Biochemist: One aspartate in a target loop is surrounded by side chains from both antibody chains. The target is a family I36 peptidase inhibitor from Pilimelia terevasa: MSVRRPLSTLVAVTTAATGLAFAIAAPATANAPSSHSPATAKAAGSIHVYPLTGFNGPGAWLQGNVNQCTYVGDDWNDKVRSARLEREGQVELWENYNCTGYSITVDRTGYNSIGTWVSAFRPR

The starting Fv, our first reference, is numbered sequentially along each chain: VH: QVQLVQSGPEVKKPGTSMKISCKASGFTFSDYYIQWVRQARGQRLEWIGWINADSGNTNYAQKFQERVTITRDMSTSTAYMELSSLRSEDTAVYYCAANPKNTPGFLYWGQGTLVTVSS VL: DIQMTQSPSSLSASVGDRVTITCRASQSISSLLNWYQQKPGRAPKLLIYAVSSLQSGVPSRFSGSGSGTDFTLTISSLQPEDFATYYCQQVRQDPRTFGQGTKLEIK

This is the structural model for those sequences.
């Protein structure tokens, strides 16, 4: 059992912006020829996730639709360690693929320390 | 029609490398992960690794980390898995499989490629 | 690595029987468990993903349940085409591990 809900992991911290698989892969590989416009920090349904606590490491923007439960993808399953928004709004992070079980709600303050249990998100 | 078509069977000597192709059709390749799984005769399925077809990011089981390379070619919608330093224990049927970015189940499977490693 | 243990390893049953196969994870995998059917010489076929989501085109006699560490695949009325080996798979963390399989044979 590696998934727990320690109260100490719910410390909230501030936010930043958007980009899906682009931010994880393309900037880290340099010269990624992106003709796509990444989702902006203000895009509804976006959340900035990071692989290390404290909003550190090569983060990514996950983009979903408001009120729709969305899997974080194989890249980010069990790998989100901090997350925040760069906009007003809320995004739920859920333990289970179908947005059930344990959850936290992330806003601009963000969470600077999240356990390795996140599998889905739902923008509100 | 969705298909994953793999390259044909191979017979290899120990210490050599093999490379299997997995050509996808009937879906938008960049919206999927390509998974690699093997099955030795009479054994359970064993996961090797995945590639994000869009970004090219990979992750491998630690057991294979030093010997496996998974790549893809976006222009041909084809993934590749290369396994080096082959041993007799690597004799197995190798499968590619695909799952959408939003779904964790391995939905589409290739037909399998038998790789035999023998002296 | 998360180890997946299926029970039973083999099972004999008759057409029309209700069959239950269980899968246990060595640690919690929440709801990130898939079920596959495999016939000899064929690639696996996805039946159920995320514990209980029935894949399109899979007959409704297949169902899944469970949470945490204990999961069940049920076939409500066994048909001749259901004789196969069944595997569970956790996708909570890499490496994505499979159970050892349950071989379902005609009685």
């Amino acid at each position: 059992m590696s998934v727990r809900r320690p109260l100490s992991t719910l410390v909230a911290v501030t936010t930043a912006a958007t980009g899906l698989a682009f931010a994880i892969a393309a900037p880290a590989t340099a010269n990624a020829p992106s003709s796509h416009s990444p989702a902006t920090a203000k895009a509804a349904g976006s959340i900035h996730v990071y692989p290390l606590t404290g909003f550190n490491g090569p983060g990514a923007w996950l983009q979903g639709n408001v009120n729709q439960c969305t899997y974080v993808g194989d890249d980010w399953n069990d790998k989100v360690r901090s997350a925040r928004l760069e906009r007003e709004g809320q995004v739920e992070l859920w333990e289970n693929y179908n947005c059930t079980g344990y959850s936290i709600t992330v806003d601009r303050t963000g969470y600077n320390s999240i356990g390795t249990w996140v599998s889905a998100f739902r923008p509100r | 029609q969705v298909q994953l078509v793999q390259s044909g069977p191979e017979v290899k000597k120990p210490g050599t490398s093999m490379k299997i192709s997995c050509k996808a059709s009937g879906f938008t390749f960049s919206d999927y992960y390509i998974q690699w799984v093997r099955q030795a005769r009479g054994q359970r399925l064993e996961w090797i690794g995945w590639i994000n077809a869009d970004s090219g990011n990979t992750n491998y089981a630690q057991k294979f980390q030093e010997r496996v390379t998974i790549t893809r070619d976006m222009s041909t919608s084809t993934a590749y898995m290369e396994l080096s330093s082959l041993r007799s224990e690597d004799t197995a049927v190798y499968y590619c499989a695909a799952n959408p970015k939003n779904t964790p189940g391995f939905l589409y499977w290739g037909q399998g490629t038998l790789v035999t490693v023998s002296s | 690595d998360i180890q997946m243990t299926q029970s039973p390893s083999s099972l004999s049953a008759s057409v029309g029987d209700r069959v239950t196969i269980t899968c246990r994870a060595s640690q919690s995998i929440s709801s990130l468990l898939n079920w596959y059917q495999q016939k000899p010489g064929r690639a696996p076929k996805l039946l159920i993903y995320a514990v209980s989501s029935l894949q399109s085109g899979v007959p409704s006699r297949f169902s899944g349940s469970g949470s945490g560490t204990d999961f069940t695949l049920t076939i409500s009325s066994l048909q001749p085409e259901d004789f196969a080996t069944y595997y569970c798979q956790q996708v909570r963390q890499d490496p994505r591990t499979f159970g050892q399989g349950t071989k379902l044979e005609i009685k």

Structural biologist: That is Asp74, held by heavy-chain Tyr33, Gln35, Trp50 and Asn99 and light-chain Arg96. All structures and outcomes here are computed, not measured. Residues I name without a chain are the target's.

Biochemist: Take light-chain Q27M/S31V/Y49F/A50L. Position 27 has no steady contact, 31 hydrogen-bonds to Asn96, and 49 and 50 rest on Tyr97. Mutant and reference bind about equally: true or false?

Structural biologist: False; predicted binding is far worse. No reliable pose emerges. Valine loses the hydroxyl and leucine may crowd Tyr97, but neither is tested alone.

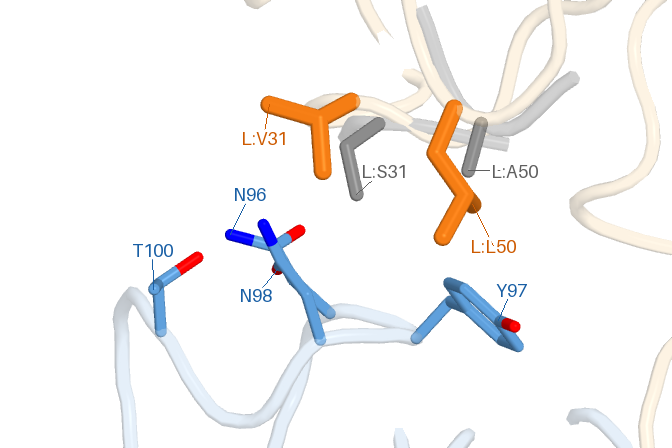
Light-chain S31V/A50L near Asn96 and Tyr97, with old side chains gray, new ones orange and target residues blue. Dashes in these pictures mark polar contacts in a single prediction; only those that persist from model to model count as bonds in the text.

Biochemist: Light-chain Val91 and Arg92 bond to Asn77 through their backbones; the arginine also pairs with Asp78 and reaches Glu95, Trp117 and Ser119. Would V91G/R92L help?

Structural biologist: Probably not; it looks far worse. The pose is uncertain, but leucine cannot form that salt bridge, and glycine may loosen the loop.

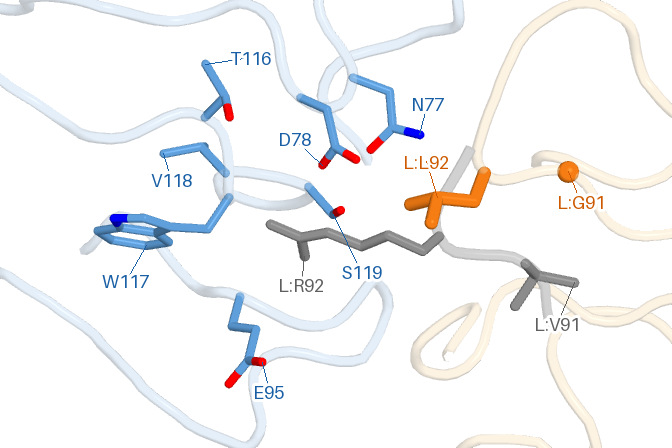
Light-chain V91G/R92L near Asn77, Asp78 and Trp117.

Biochemist: Heavy-chain Tyr33 lies across Gly73, Asp74 and Asp75, and hydrogen-bonds to Asp75, as does heavy-chain Asn52. Is Y33S/N52P a weaker or stronger partner?

Structural biologist: Much weaker, the predictions say, with no dependable placement. Losing the ring and the amide plausibly undoes the grip on the aspartates.

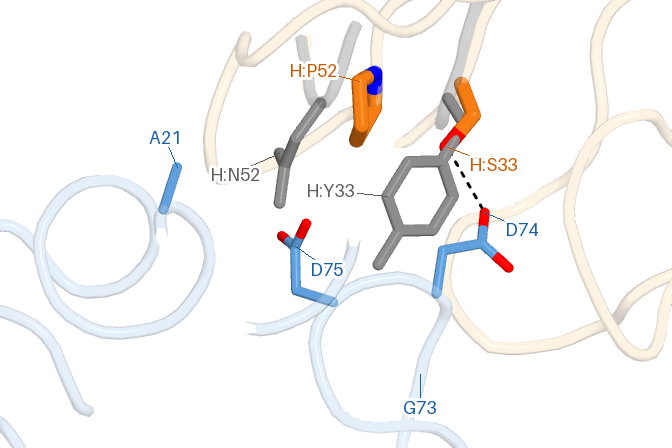
Heavy-chain Y33S/N52P near Asp74 and Asp75.

Biochemist: Heavy-chain Ser55 has no steady contact, and heavy-chain Thr103 grazes Tyr71 and Tyr97. Does S55W/T103I bind more tightly or loosely?

Structural biologist: Neither, as modelled. The tryptophan meets Ser34 and the isoleucine skims Tyr71, but the shifted pose loses hydrogen bonds to Asp75 and Asn96, perhaps cancelling any gain.

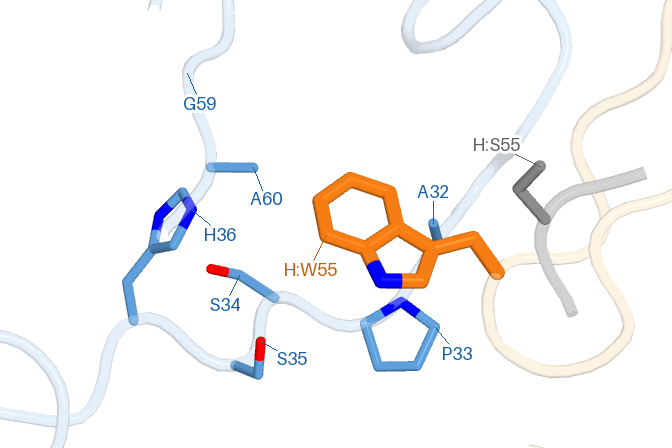
Heavy-chain S55W near Ser34.

Biochemist: Heavy-chain N52S with light-chain S31E replaces partners of Asp75 and Asn96, respectively. Binding stays level: true or false?

Structural biologist: False; it is predicted to weaken. The pose is unresolved. Serine may fall short of Asp75, and glutamate adds charge near an acidic surface.

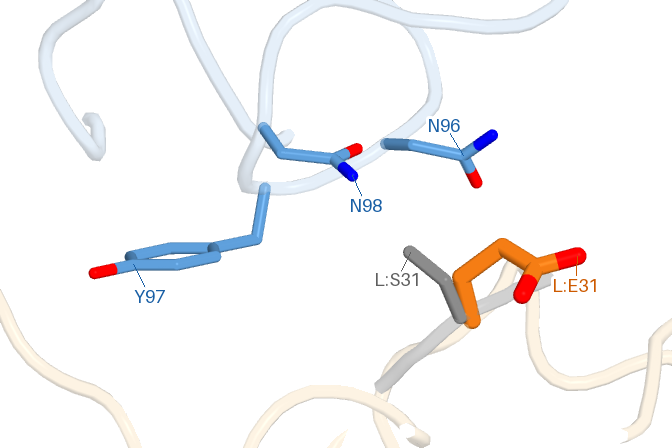
Light-chain S31E near Asn96 and Tyr97.

Biochemist: Would heavy-chain N57R with light-chain S31N/L32F/R92Y be better? The original residues, in order, bond to Asp75, bond to Asn96, brush Asn77, Tyr97 and Ser119, and pair with Asp78.

Structural biologist: Probably not; it looks worse, and has no trustworthy pose. The missing charge opposite Asp78 is one suspect among several.

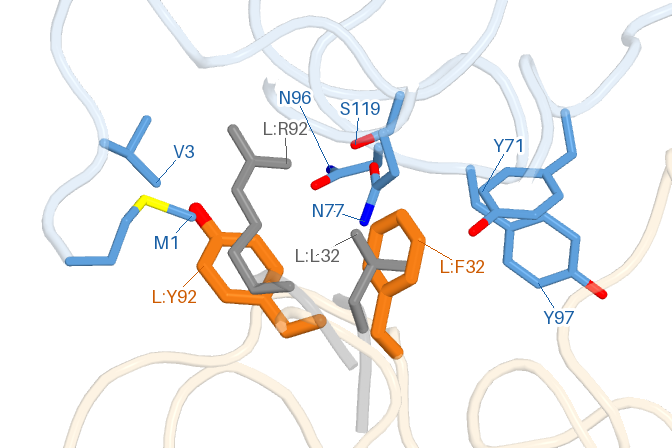
Light-chain L32F/R92Y near Tyr71, Asn77 and Tyr97.

Biochemist: Light-chain Gln27 lacks steady contacts, and light-chain Gln93 just reaches Asp78. Is Q27T/Q93N weaker or stronger?

Structural biologist: Apparently neither. In the model, the new asparagine bonds to Asp78 and light-chain Asp94 pairs with Lys79, while heavy-chain Asn57 releases Asp75. That looks like an even trade.

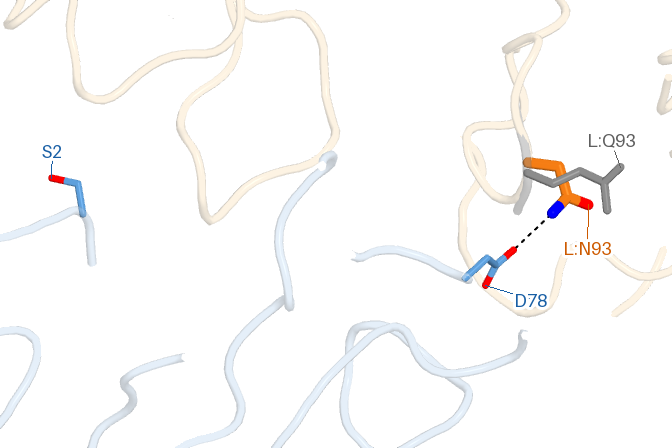
Light-chain Q93N near Asp78.

Biochemist: Heavy-chain Trp50 covers Asp74 and Asp75; light-chain Ser31 bonds to Asn96. Tighter or looser with heavy-chain W50K and light-chain S31H?

Structural biologist: Far looser, by prediction, with no convincing pose. Lysine complements the aspartates' charge but may be a poor replacement for a broad ring.

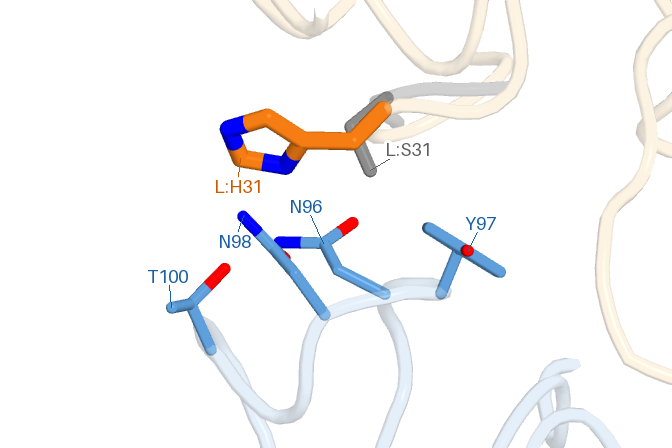
Light-chain S31H near Asn96 and Asn98.

Biochemist: Light-chain S31H/R92K alters the Asn96 contact and the arginine's network around Asp78. It matches the reference: true or false?

Structural biologist: False; predicted binding improves, making this the reference. Histidine lies against Asn98, and lysine keeps the Asp78 salt bridge and the backbone bond to Asn77. Several hydrogen bonds disappear, so contacts hardly explain the gain. Histidine is evidently tolerated, which casts suspicion on heavy-chain W50K in the previous mutant.

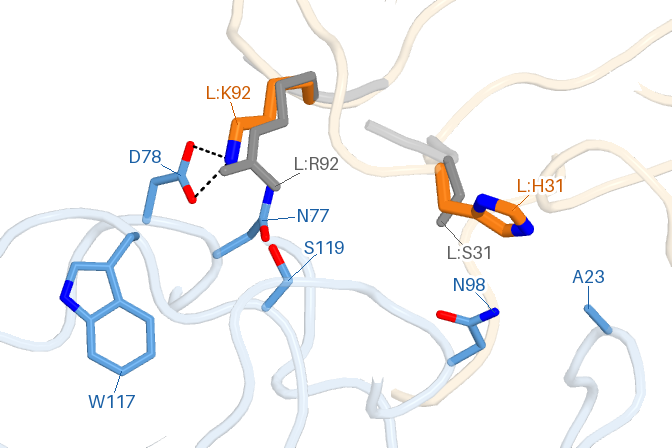
Light-chain S31H/R92K near Asn77, Asp78 and Asn98.

Biochemist: Light-chain His31 now rests on Asn98, and light-chain Leu32 on Tyr97. Would H31D/L32N help?

Structural biologist: Probably not; it looks unchanged. The aspartate settles against Asn96 and the asparagine makes only glancing contacts. Light-chain Ser30 regains a bond to Glu95, possibly compensating.

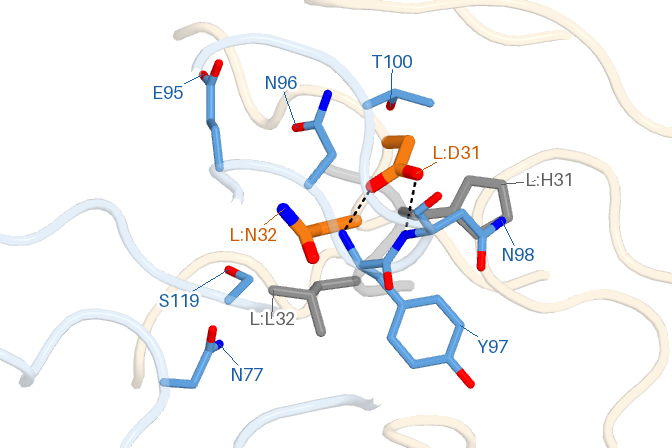
Light-chain H31D/L32N near Asn96, Tyr97 and Asn98.

Biochemist: Heavy-chain Lys101 skims Tyr71 and Gly73, and light-chain Ala50 sits against Tyr97. Is heavy-chain K101I with light-chain A50G weaker or stronger?

Structural biologist: Much stronger, the computation suggests, so it becomes the reference. Both new residues touch only lightly, but the pose shifts and light-chain Leu32 gains packing on Tyr71. Removing the methyl may let the tyrosines seat better, though the substitutions cannot be separated.

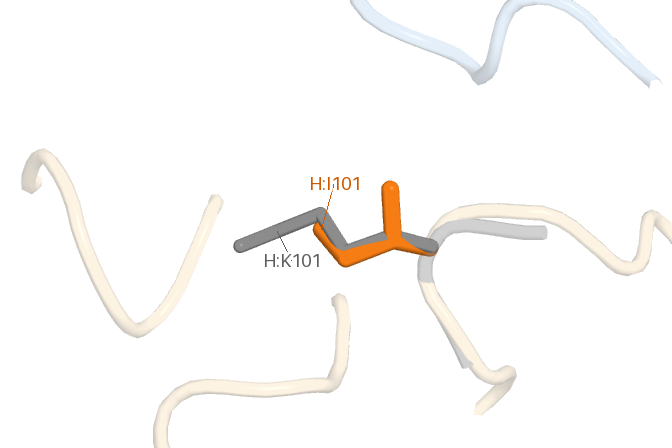
Heavy-chain K101I, with no target residue close enough to draw.

Biochemist: Heavy-chain Pro100 has no steady contact; light-chain Ser30 shares a backbone hydrogen bond with Tyr97. Tighter or looser with heavy-chain P100M and light-chain S30N?

Structural biologist: Looser, in the prediction. Methionine reaches Ser34, and asparagine leans on Glu95 while keeping the backbone bond. These contacts don't account for the decline.

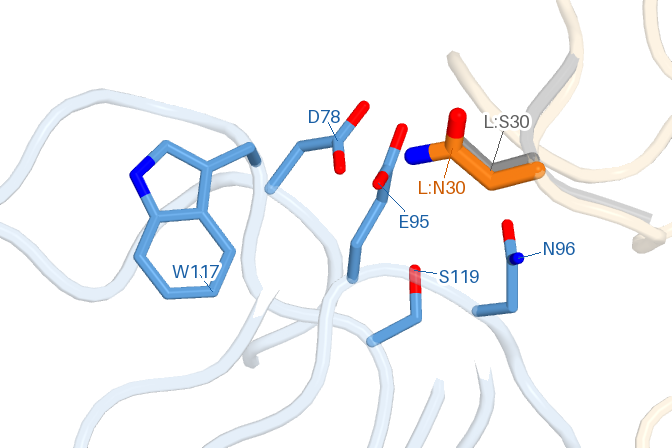
Light-chain S30N near Glu95, Trp117 and Ser119.

Biochemist: Light-chain Gly50 grazes Tyr97, and light-chain Lys92 holds Asn77 and Asp78. G50E/K92N binds like the reference: true or false?

Structural biologist: False; it is expected to bind far worse. No pose is credible, but losing a positive charge and adding a negative one probably suits this acidic site badly.

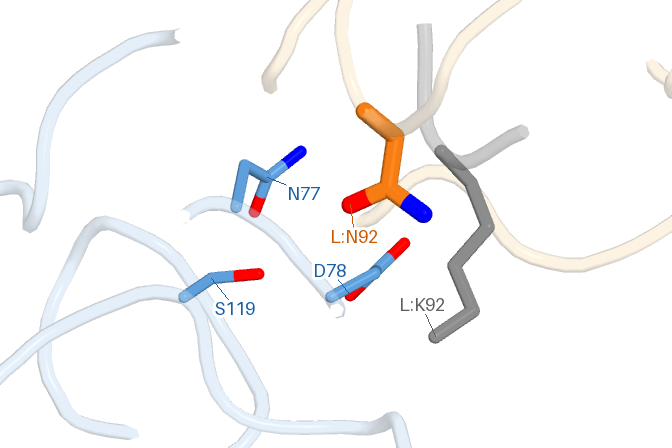
Light-chain K92N near Asn77 and Asp78.

Biochemist: Light-chain Tyr49 and Gly50 both lightly touch Tyr97. Would Y49T/G50L improve things?

Structural biologist: Probably not; it looks far worse, with its placement in doubt. Space beside Tyr97 may be too tight for leucine, or the lost ring may matter.

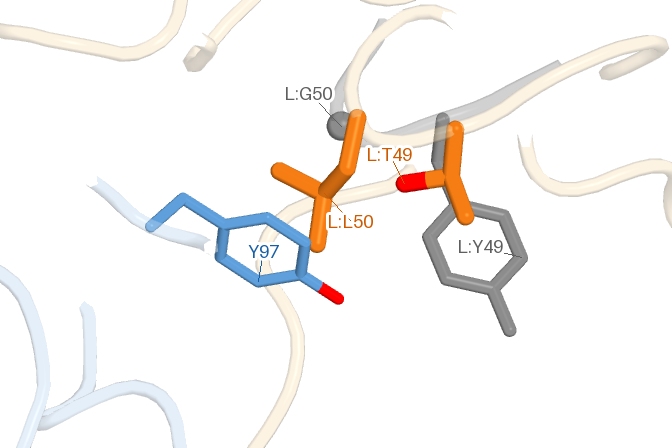
Light-chain Y49T/G50L near Tyr97.

Biochemist: Light-chain Leu32 packs against Tyr71 and Tyr97, the latter also brushed by light-chain Tyr49. Is L32I/Y49D weaker or stronger?

Structural biologist: Much weaker, as computed. The aspartate bonds to Tyr97, but isoleucine trades Tyr71 for Asn96. Despite other new bonds, heavy-chain Asn99 lets go of Asp74 and light-chain Ser30 loses its Tyr97 backbone bond, which may cost more.

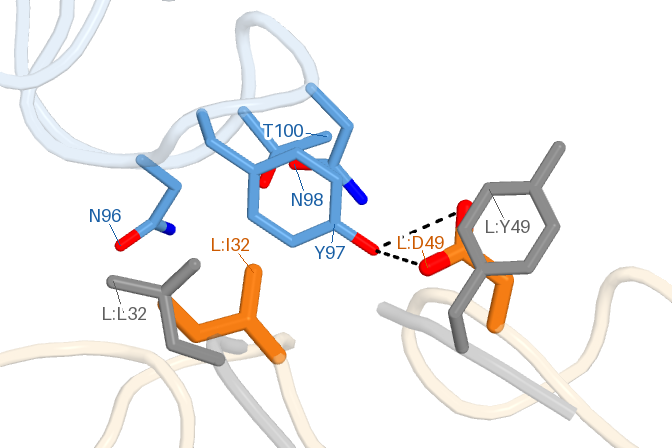
Light-chain L32I/Y49D near Asn96 and Tyr97.

Biochemist: Consider heavy-chain P100M with light-chain S30N/K92R/D94E. The proline and aspartate have no steady contacts, the serine bonds to Tyr97, and the lysine holds Asn77 and Asp78. Tighter or looser?

Structural biologist: Tighter, by prediction, giving a new reference. Light-chain Asn30 adds bonds to Ser119 and the backbones of Glu95 and Trp117, and heavy-chain Asn102 bonds to Tyr71's backbone. Arginine keeps the salt bridge, glutamate grazes Lys79, and methionine has no steady partner. The first two substitutions fared worse as a pair, so their effect seems to depend on K92R, D94E or both.

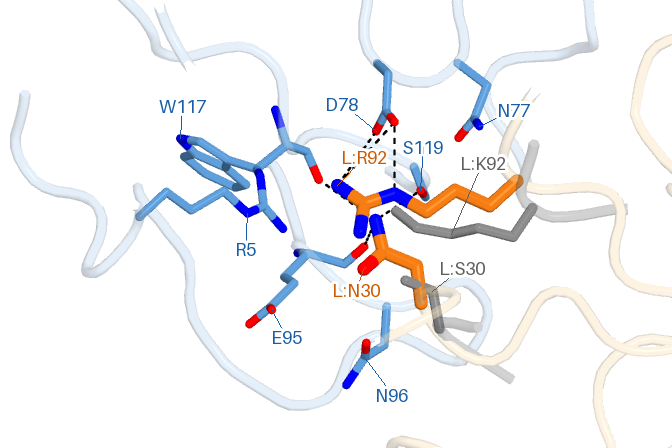
Light-chain S30N/K92R near Asp78, Glu95, Trp117 and Ser119.

Biochemist: Which design is best overall?

Structural biologist: That one, predicted to bind far better than the start. It carries heavy-chain P100M/K101I and light-chain S30N/S31H/A50G/D94E, with light-chain Arg92 restored: VH: QVQLVQSGPEVKKPGTSMKISCKASGFTFSDYYIQWVRQARGQRLEWIGWINADSGNTNYAQKFQERVTITRDMSTSTAYMELSSLRSEDTAVYYCAANMINTPGFLYWGQGTLVTVSS VL: DIQMTQSPSSLSASVGDRVTITCRASQSINHLLNWYQQKPGRAPKLLIYGVSSLQSGVPSRFSGSGSGTDFTLTISSLQPEDFATYYCQQVRQEPRTFGQGTKLEIK

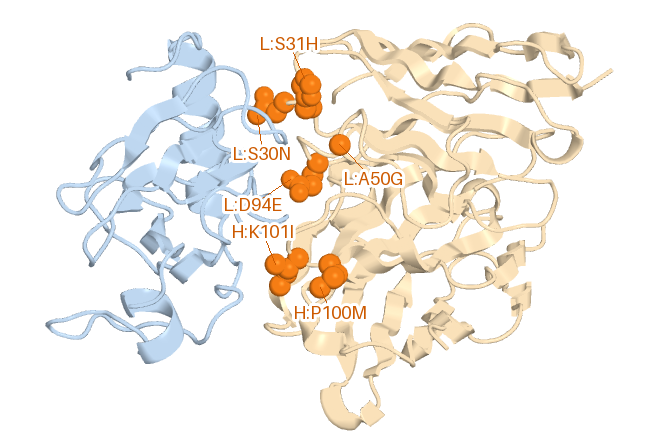
The final complex, target pale blue and binder pale orange, with side chains that differ from the start as orange spheres.

Biochemist: What does this target want from a binder?

Structural biologist: The predictions favor enclosing Asp74 and Asp75 with aromatic heavy-chain Tyr33 and Trp50, hydrogen-bonding heavy-chain Gln35, Asn52, Asn57 and Asn99, and positive light-chain Arg96. Asp78 calls for arginine or lysine at light-chain 92. Tyr71 and Tyr97 suit packing from heavy-chain Pro104 and light-chain Leu32 and Tyr49, with a small residue at light-chain 50. Polar light-chain Asn30 and His31 cover the Glu95 to Asn98 loop.

Since every substitution came with others, the warnings are inferences: avoid stripping the rings around the aspartates, neutralizing light-chain 92, or enlarging light-chain 50. New contacts at the rim seem worth little when those at the center are lost.